A nanobody against a tautomerase family protein

The surface covered by this nanobody was a patch of helices and loops on a tautomerase family protein from Actinomycetota, possibly one domain of a larger protein. It offered small nonpolar side chains, an acidic loop and a tail rich in proline and histidine. All structures and outcomes here came from computational prediction, and none was tested in the laboratory.

Target sequence: MPVIDITLLRGRTPEQIRAIADAVHDALVQEFGVPVEDRFQVIHQCDRHELIYDRTFMGGPRTDGFVMLRVVAGQERPVAVKQAFFKAAVANLGSRAGVEAEDVFVMLDTVSLTDLSVAGGRPFDPPHLRHGGG

Starting nanobody: QVQLVESGGGLVQAGGSLRLSCAASGIIVSEYPNAWYRQDPGKQRALVARIWRGGIAEYDDSVKGRFTISRDNAKNTVHLQMNSLKPEDTAVYYCNADLFSPRGNYWGQGTQVTVSS

Modelled complex:
């Protein structure tokens, strides 16, 4: 169950924000094999002084439509699967939410299962993952 | 009710080939990451190959270039083509469909592969 931080400038409607959040979740479902129901997202709508980004670092030009995704996952995926997720996220954000490809910034961060407690202070120890490694 | 049924195991001499099949009912295989695991006596199951929902395959280093995982969506079946088999490939092989969640993790009963020297 990945957790996603979606960071962007204030100004979009709630409907536009929902389209962005759905586009990103659907990319996880498509490429990472995440169940549709396993969804944890935080949307950070920032004032201009709260989100500072380079307009041309290794891409761009970035616009006020910039969307930064930080995906925290408990299982490492192969490099090719990560790259497929980058492509799917850009495609979904473009077609469903009108986000320009050069405005999409993605960072993946993998944590140990021992770093997780998802409820009640209990360790994250799902029986289903014990057989598959990862 | 979900059921995964493996077939295609057996006895083969070193250098030979086998094709394992995993027929699924109660799920659609293309909606899951699908995998083959092996189990040696007294050990936990170890990943051999996985095909991700988007079609990307990954392999344990020991089988790269020799094994190929694939889906046949029309037959709702996952395959493991095992070429250039070695005695160390001898194990029980299990198919798996797993969304890495309590929602959707299924196993077959296993099929024995025995590679004679």
């Amino acid at each position: 169950m990945p957790v996603i931080d979606i960071t962007l400038l204030r100004g979009r409607t709630p409907e536009q924000i929902r389209a962005i959040a759905d586009a990103v979740h659907d990319a996880l479902v498509q490429e990472f094999g995440v169940p549709v129901e396993d969804r944890f997202q935080v949307i950070h709508q920032c004032d201009r002084h709260e989100l500072i980004y380079d307009r041309t670092f290794m891409g761009g030009p970035r616009t006020d439509g910039f969307v930064m995704l930080r995906v925290v996952a408990g299982q490492e995926r192969p490099v090719a699967v990560k790259q497929a997720f980058f492509k799917a996220a850009v495609a979904n954000l473009g077609s469903r939410a009108g986000v320009e490809a050069e405005d999409v910034f993605v960072m993946l961060d993998t944590v140990s299962l021992t770093d997780l407690s998802v409820a009640g202070g209990r360790p994250f120890d799902p029986p289903h993952l014990r057989h598959g490694g990862g | 009710q979900v059921q995964l049924v493996e077939s295609g195991g057996g006895l083969v001499q070193a250098g030979g080939s086998l094709r394992l099949s995993c027929a699924a009912s109660g799920i659609i295989v293309s909606e899951y990451p699908n995998a083959w695991y092996r189990q040696d006596p007294g050990k936990q199951r170890a990943l051999v190959a996985r095909i991700w929902r988007g079609g990307i395959a990954e392999y344990d280093d020991s089988v790269k270039g020799r094994f190929t995982i694939s889906r046949d969506n029309a037959k709702n079946t996952v395959h493991l083509q095992m070429n250039s088999l070695k005695p160390e490939d001898t194990a029980v092989y299990y198919c798996n469909a797993d969304l890495f969640s309590p929602r959707g993790n299924y196993w077959g009963q296993g099929t024995q592969v025995t590679v004679s020297s």

Residues are numbered sequentially along each chain, without an antibody numbering scheme. Initially, the nanobody's CDR1 touched target Gly33, and CDR2 lay against the helices around Val29 and Val81. CDR3 reached from target Pro35, Glu37 and Asp38 across to His128. Each step mutated the best design so far, called the reference, and was compared with it.

We began with I56V/E58D in CDR2. Ile56 had rested on target Ala80 and Val81, and Glu58 on Pro78. The pair was predicted to be damaging, and no reliable binding pose emerged. Both replacements were a carbon shorter and may have fallen short of this nonpolar patch.

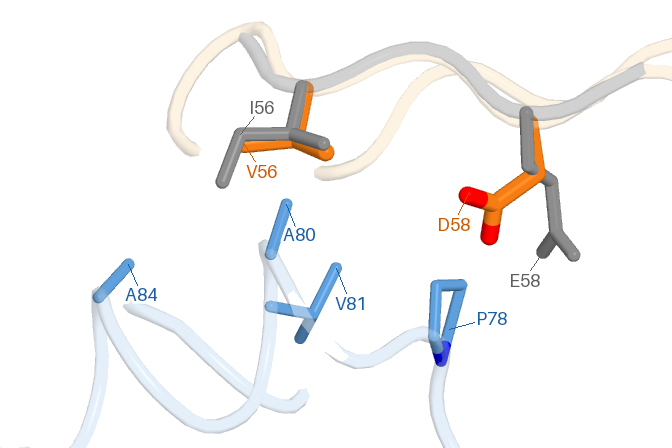
I56V/E58D laid onto the earlier pose near target Pro78, Ala80, Val81 and Ala84, with old side chains gray, new ones orange and target residues blue. Throughout, dashed lines are the polar contacts of just the one model drawn; the text follows the consensus of the predictions, so the two can differ.

Next came G54S, at a CDR2 glycine that only grazed target Gln30 and Glu31. This variant ranked far lower and could not be placed with confidence. Glycine permits backbone shapes that serine finds harder, but the contacts did not reveal the cause.

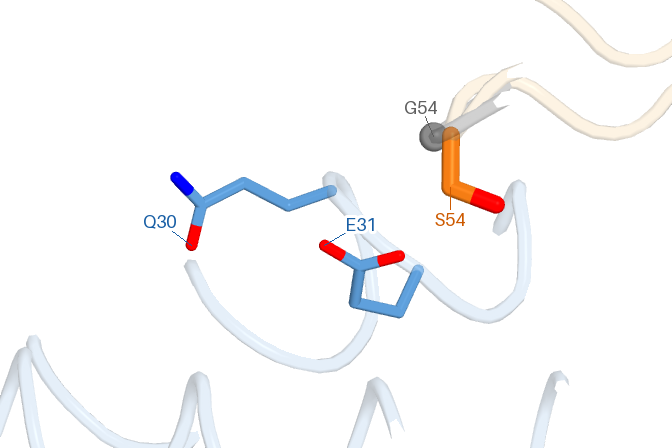
G54S beside target Gln30 and Glu31.

In CDR3, F100L/S101N replaced a phenylalanine lying against target Gln75 and Leu129, and a serine that touched Pro35 and hydrogen-bonded to Asp38. It was expected to hurt badly. The pose became uncertain, perhaps through loss of the flat ring, crowding by asparagine, or both.

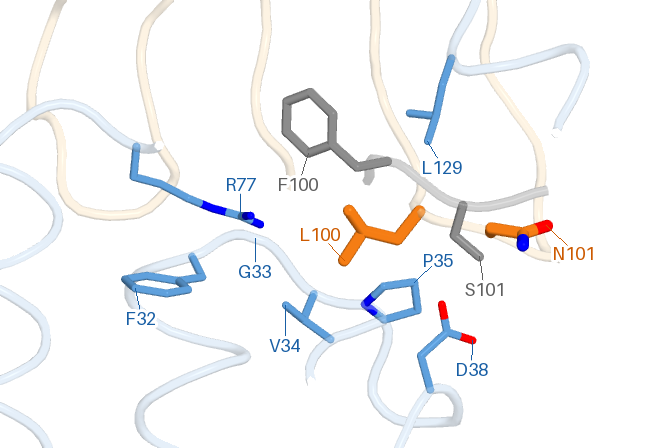
F100L/S101N laid onto the earlier pose among target Phe32, Gly33, Val34, Pro35, Asp38, Arg77 and Leu129.

P33V altered the CDR1 proline that sat against target Gly33. The mutation was computed to be unfavorable and gave no dependable pose. Proline's rigid ring may have suited a close approach to a target residue with no side chain.

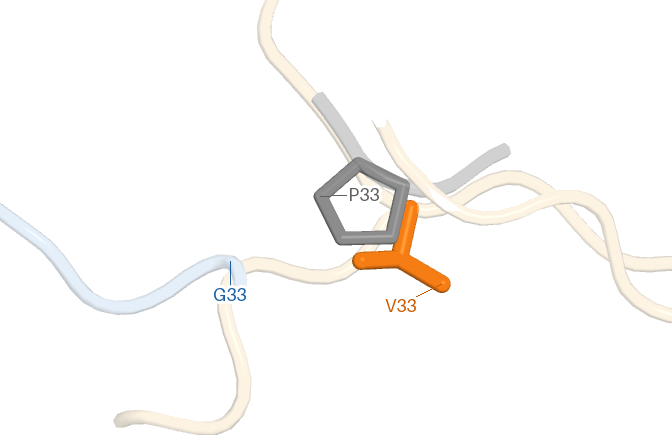
P33V next to target Gly33.

G104Y put a large side chain on a CDR3 glycine that had no steady target contact. The variant was predicted to bind more tightly and became the reference. Tyr104 lay against target Pro35 and Glu37 and hydrogen-bonded to Glu37. Neighboring binder Arg103 exchanged its packing on those residues for a salt bridge to Glu37. Tyrosine probably suited the spot because it offered both a ring for the proline and a donor for the carboxylate.

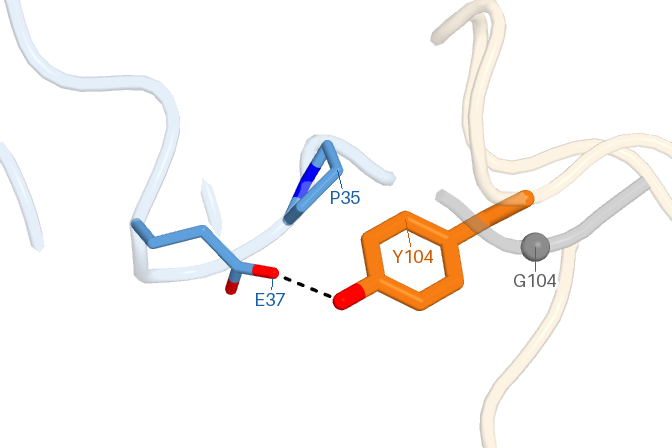
G104Y with target Pro35 and Glu37.

With Tyr104 in place, we tried R53S/E58W in CDR2. Arg53 had touched target Val29 and hydrogen-bonded to its backbone, while Glu58 lay on Pro78. The combination was predicted to be severely damaging, with no convincing pose. Serine may have been too short or tryptophan too bulky.

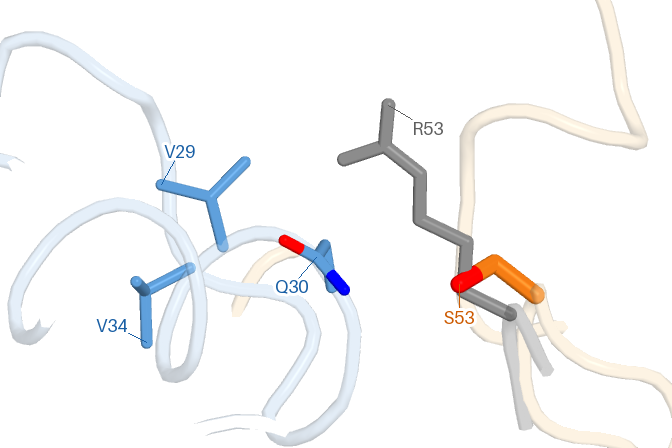
R53S laid onto the earlier pose near target Val29, Gln30 and Val34.

E58I/F100Y changed the glutamate against target Pro78 and the phenylalanine against Gln75 and Leu129. It ranked far below the reference, and its placement was unresolved. Isoleucine removed a charge and tyrosine added a hydroxyl that might not fit, so either could have been responsible.

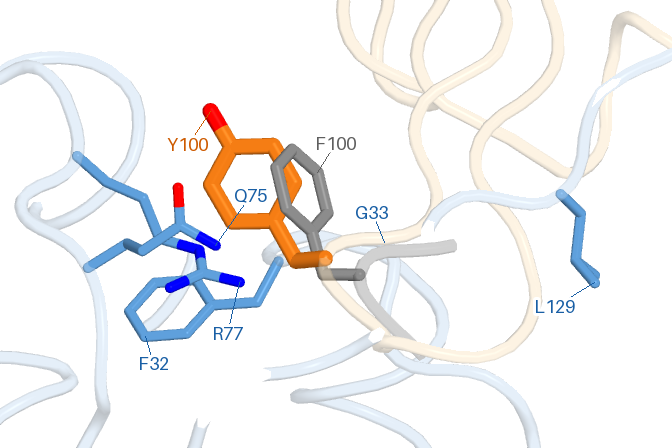
F100Y among target Phe32, Gly33, Gln75, Arg77 and Leu129.

D98I replaced a CDR3 aspartate that merely brushed target His128 and Leu129. The mutation was computed to be strongly unfavorable, leaving no trustworthy pose. Such faint contacts hardly explained this, though the aspartate may have supported the loop's shape.

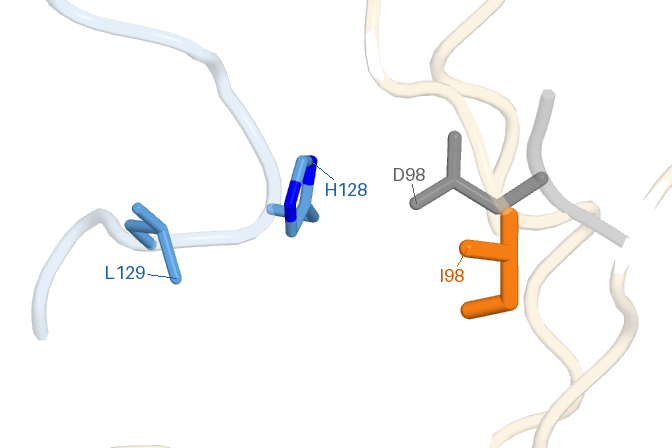
D98I near target His128 and Leu129.

We then took I56V alone, shortening the side chain that rested on target Ala80 and Val81. Binding was predicted to be weaker, and the pose was again uncertain. Isoleucine's extra carbon therefore seemed to matter, plausibly by filling space against the helix.

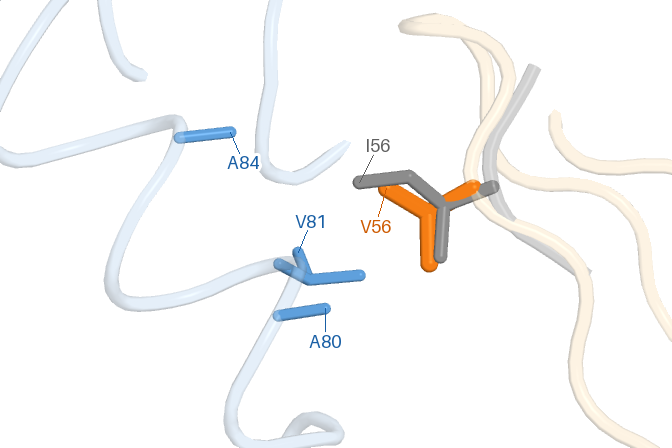
I56V facing target Ala80, Val81 and Ala84.

R53K exchanged the arginine bonded to the backbone of target Val29 for another long, positive residue. This was expected to help, and it joined Tyr104 in the reference. Yet Lys53 only skimmed Val29 and Gln30, and binder Ser101 lost a backbone hydrogen bond to target His128. The contacts did not account for the gain.

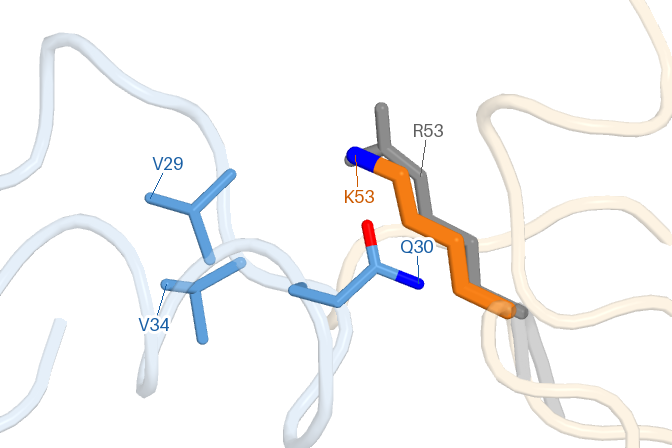
R53K near target Val29, Gln30 and Val34.

G54S/S101G changed the glycine at the edge of target Gln30 and Glu31, along with the serine against Pro35. The pair ranked much lower and had no credible pose. Glycine at 101 might have loosened CDR3, but G54S had already fared poorly alone, so the cause stayed open.

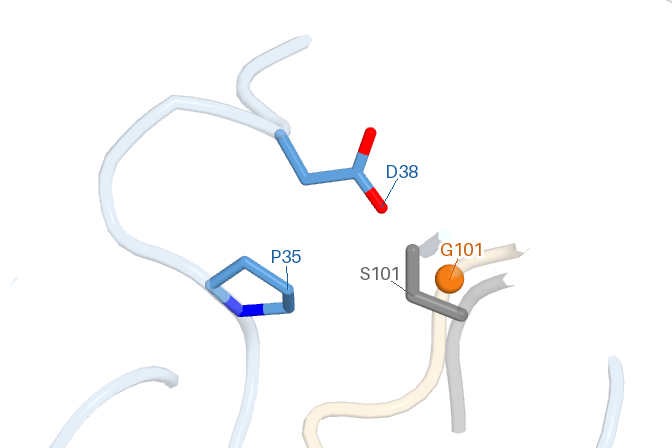
S101G beside target Pro35 and Asp38.

In D98I/N105D, both CDR3 residues had been marginal contacts in the current reference, Asp98 with target Gly33 and Asn105 with Leu129. The result was predicted to be highly damaging, and the nanobody could not be positioned reliably. This echoed D98I alone and said little about Asp105.

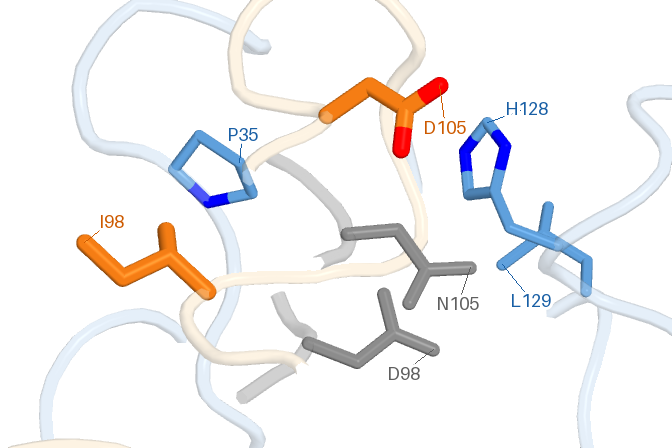
D98I/N105D with target Pro35, His128 and Leu129.

N34M changed a CDR1 asparagine that made no lasting contact with the target. It was computed to be unfavorable. Met34 made none either, although binder Ser101 regained its hydrogen bond to target Asp38. The cost may have arisen within the nanobody itself.

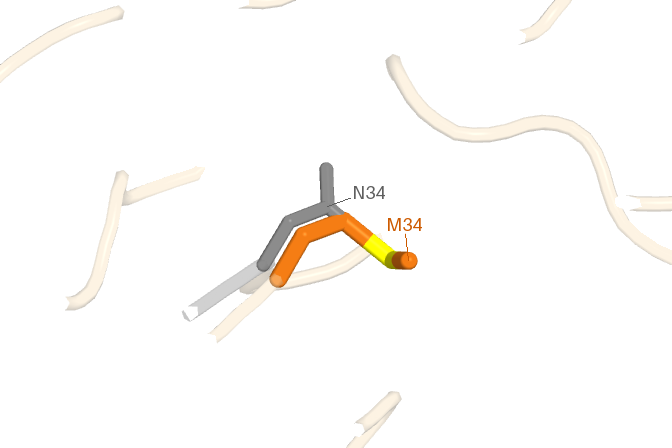
N34M, with no target residue close enough to be drawn.

N34M/N105D paired that mutation with a change to the asparagine that grazed target Leu129. This variant also ranked lower. Met34 stayed off the target, Asp105 settled against Pro127, and the bond from Ser101 to Asp38 reappeared. Since N34M alone had been unfavorable, the aspartate's share was unclear.

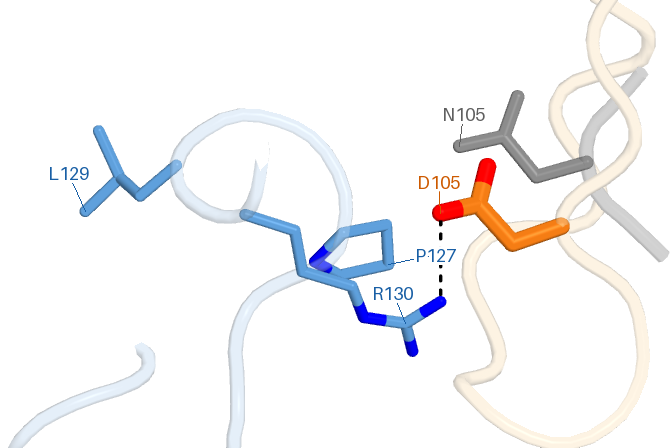
N105D near target Pro127, Leu129 and Arg130.

I28T/G54S combined a mutation at a CDR1 isoleucine lacking steady target contact with one at the glycine skirting target Gln30 and Glu31. The pair was predicted to be advantageous and became the reference. Thr28 stayed clear of the target, while Ser54 hydrogen-bonded to Glu31. That bond may have contributed, but both earlier variants with Ser54 had ranked far lower. Its value apparently depended on the surrounding sequence, and neither mutation could be credited alone.

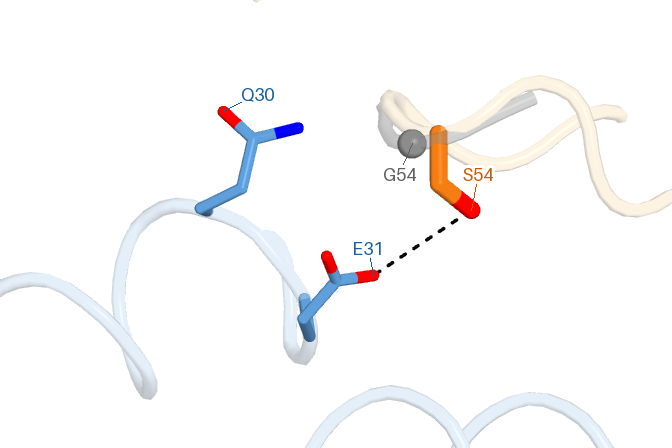
G54S with target Gln30 and Glu31.

N105D was then tried by itself, at an asparagine that now rested on target His128. It was expected to hurt greatly. Asp105 only brushed Pro127 and His128. Binder Lys53 lost the hydrogen bond to the Val29 backbone that it made in this reference, and binder Leu99 left Gly33 and Val34. Ser101 bonded to target Asp38 and framework Gln44 touched target His131, without making up the loss. The added negative charge may have shifted CDR3 and disturbed the wider fit.

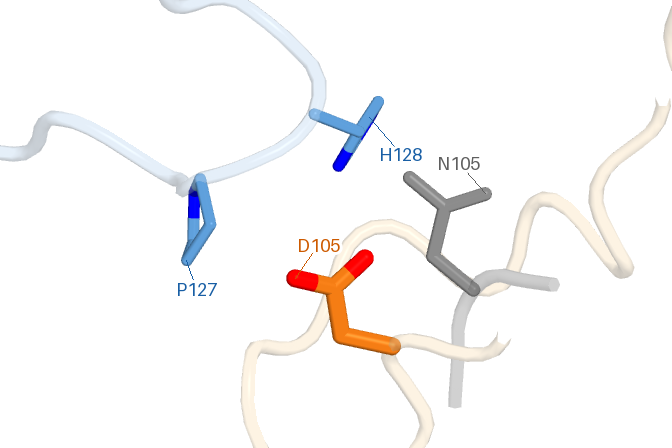
N105D beside target Pro127 and His128.

The best design overall carried I28T/R53K/G54S/G104Y. It ranked far higher than the start, with a moderately confident predicted interface.

Final nanobody: QVQLVESGGGLVQAGGSLRLSCAASGITVSEYPNAWYRQDPGKQRALVARIWKSGIAEYDDSVKGRFTISRDNAKNTVHLQMNSLKPEDTAVYYCNADLFSPRYNYWGQGTQVTVSS

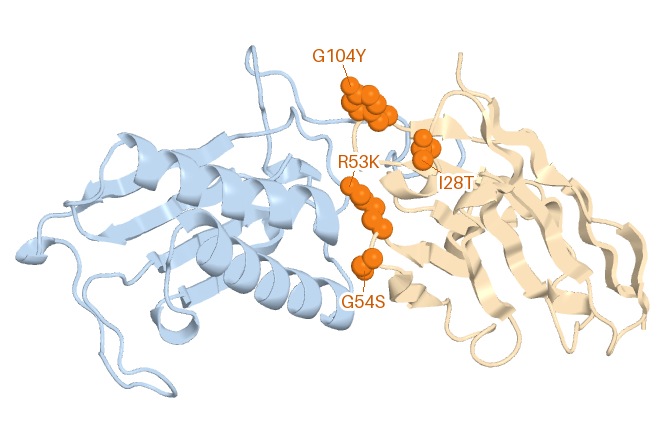
The whole final complex, with the target pale blue, the binder pale orange and side chains that differ from the start as orange spheres.

For the target's acidic loop, the predictions favored an aromatic hydrogen-bond donor, Tyr104, against Pro35 and Glu37, with positive Arg103 pairing with Glu37 and Asp38. On the nonpolar helical patch they favored the full length of Ile56 against target Ala80 and Val81. Binder Trp52, never varied, lay against Phe32, Arg77, Pro78 and Val81. Near target Val29 they preferred lysine to arginine at binder position 53, while small, polar Ser54 facing Glu31 was favored only alongside Thr28, Lys53 and Tyr104.

The predictions also favored keeping binder Pro33 against target Gly33 and neutral Asn105 against His128. Binder Glu58, Phe100 and Ser101 seemed worth retaining, although they were changed only in pairs. The mutations to avoid, by these computations, were valine at 33 or 56, methionine at 34, isoleucine at 98 and aspartate at 105, even where the original residue had scarcely touched the target.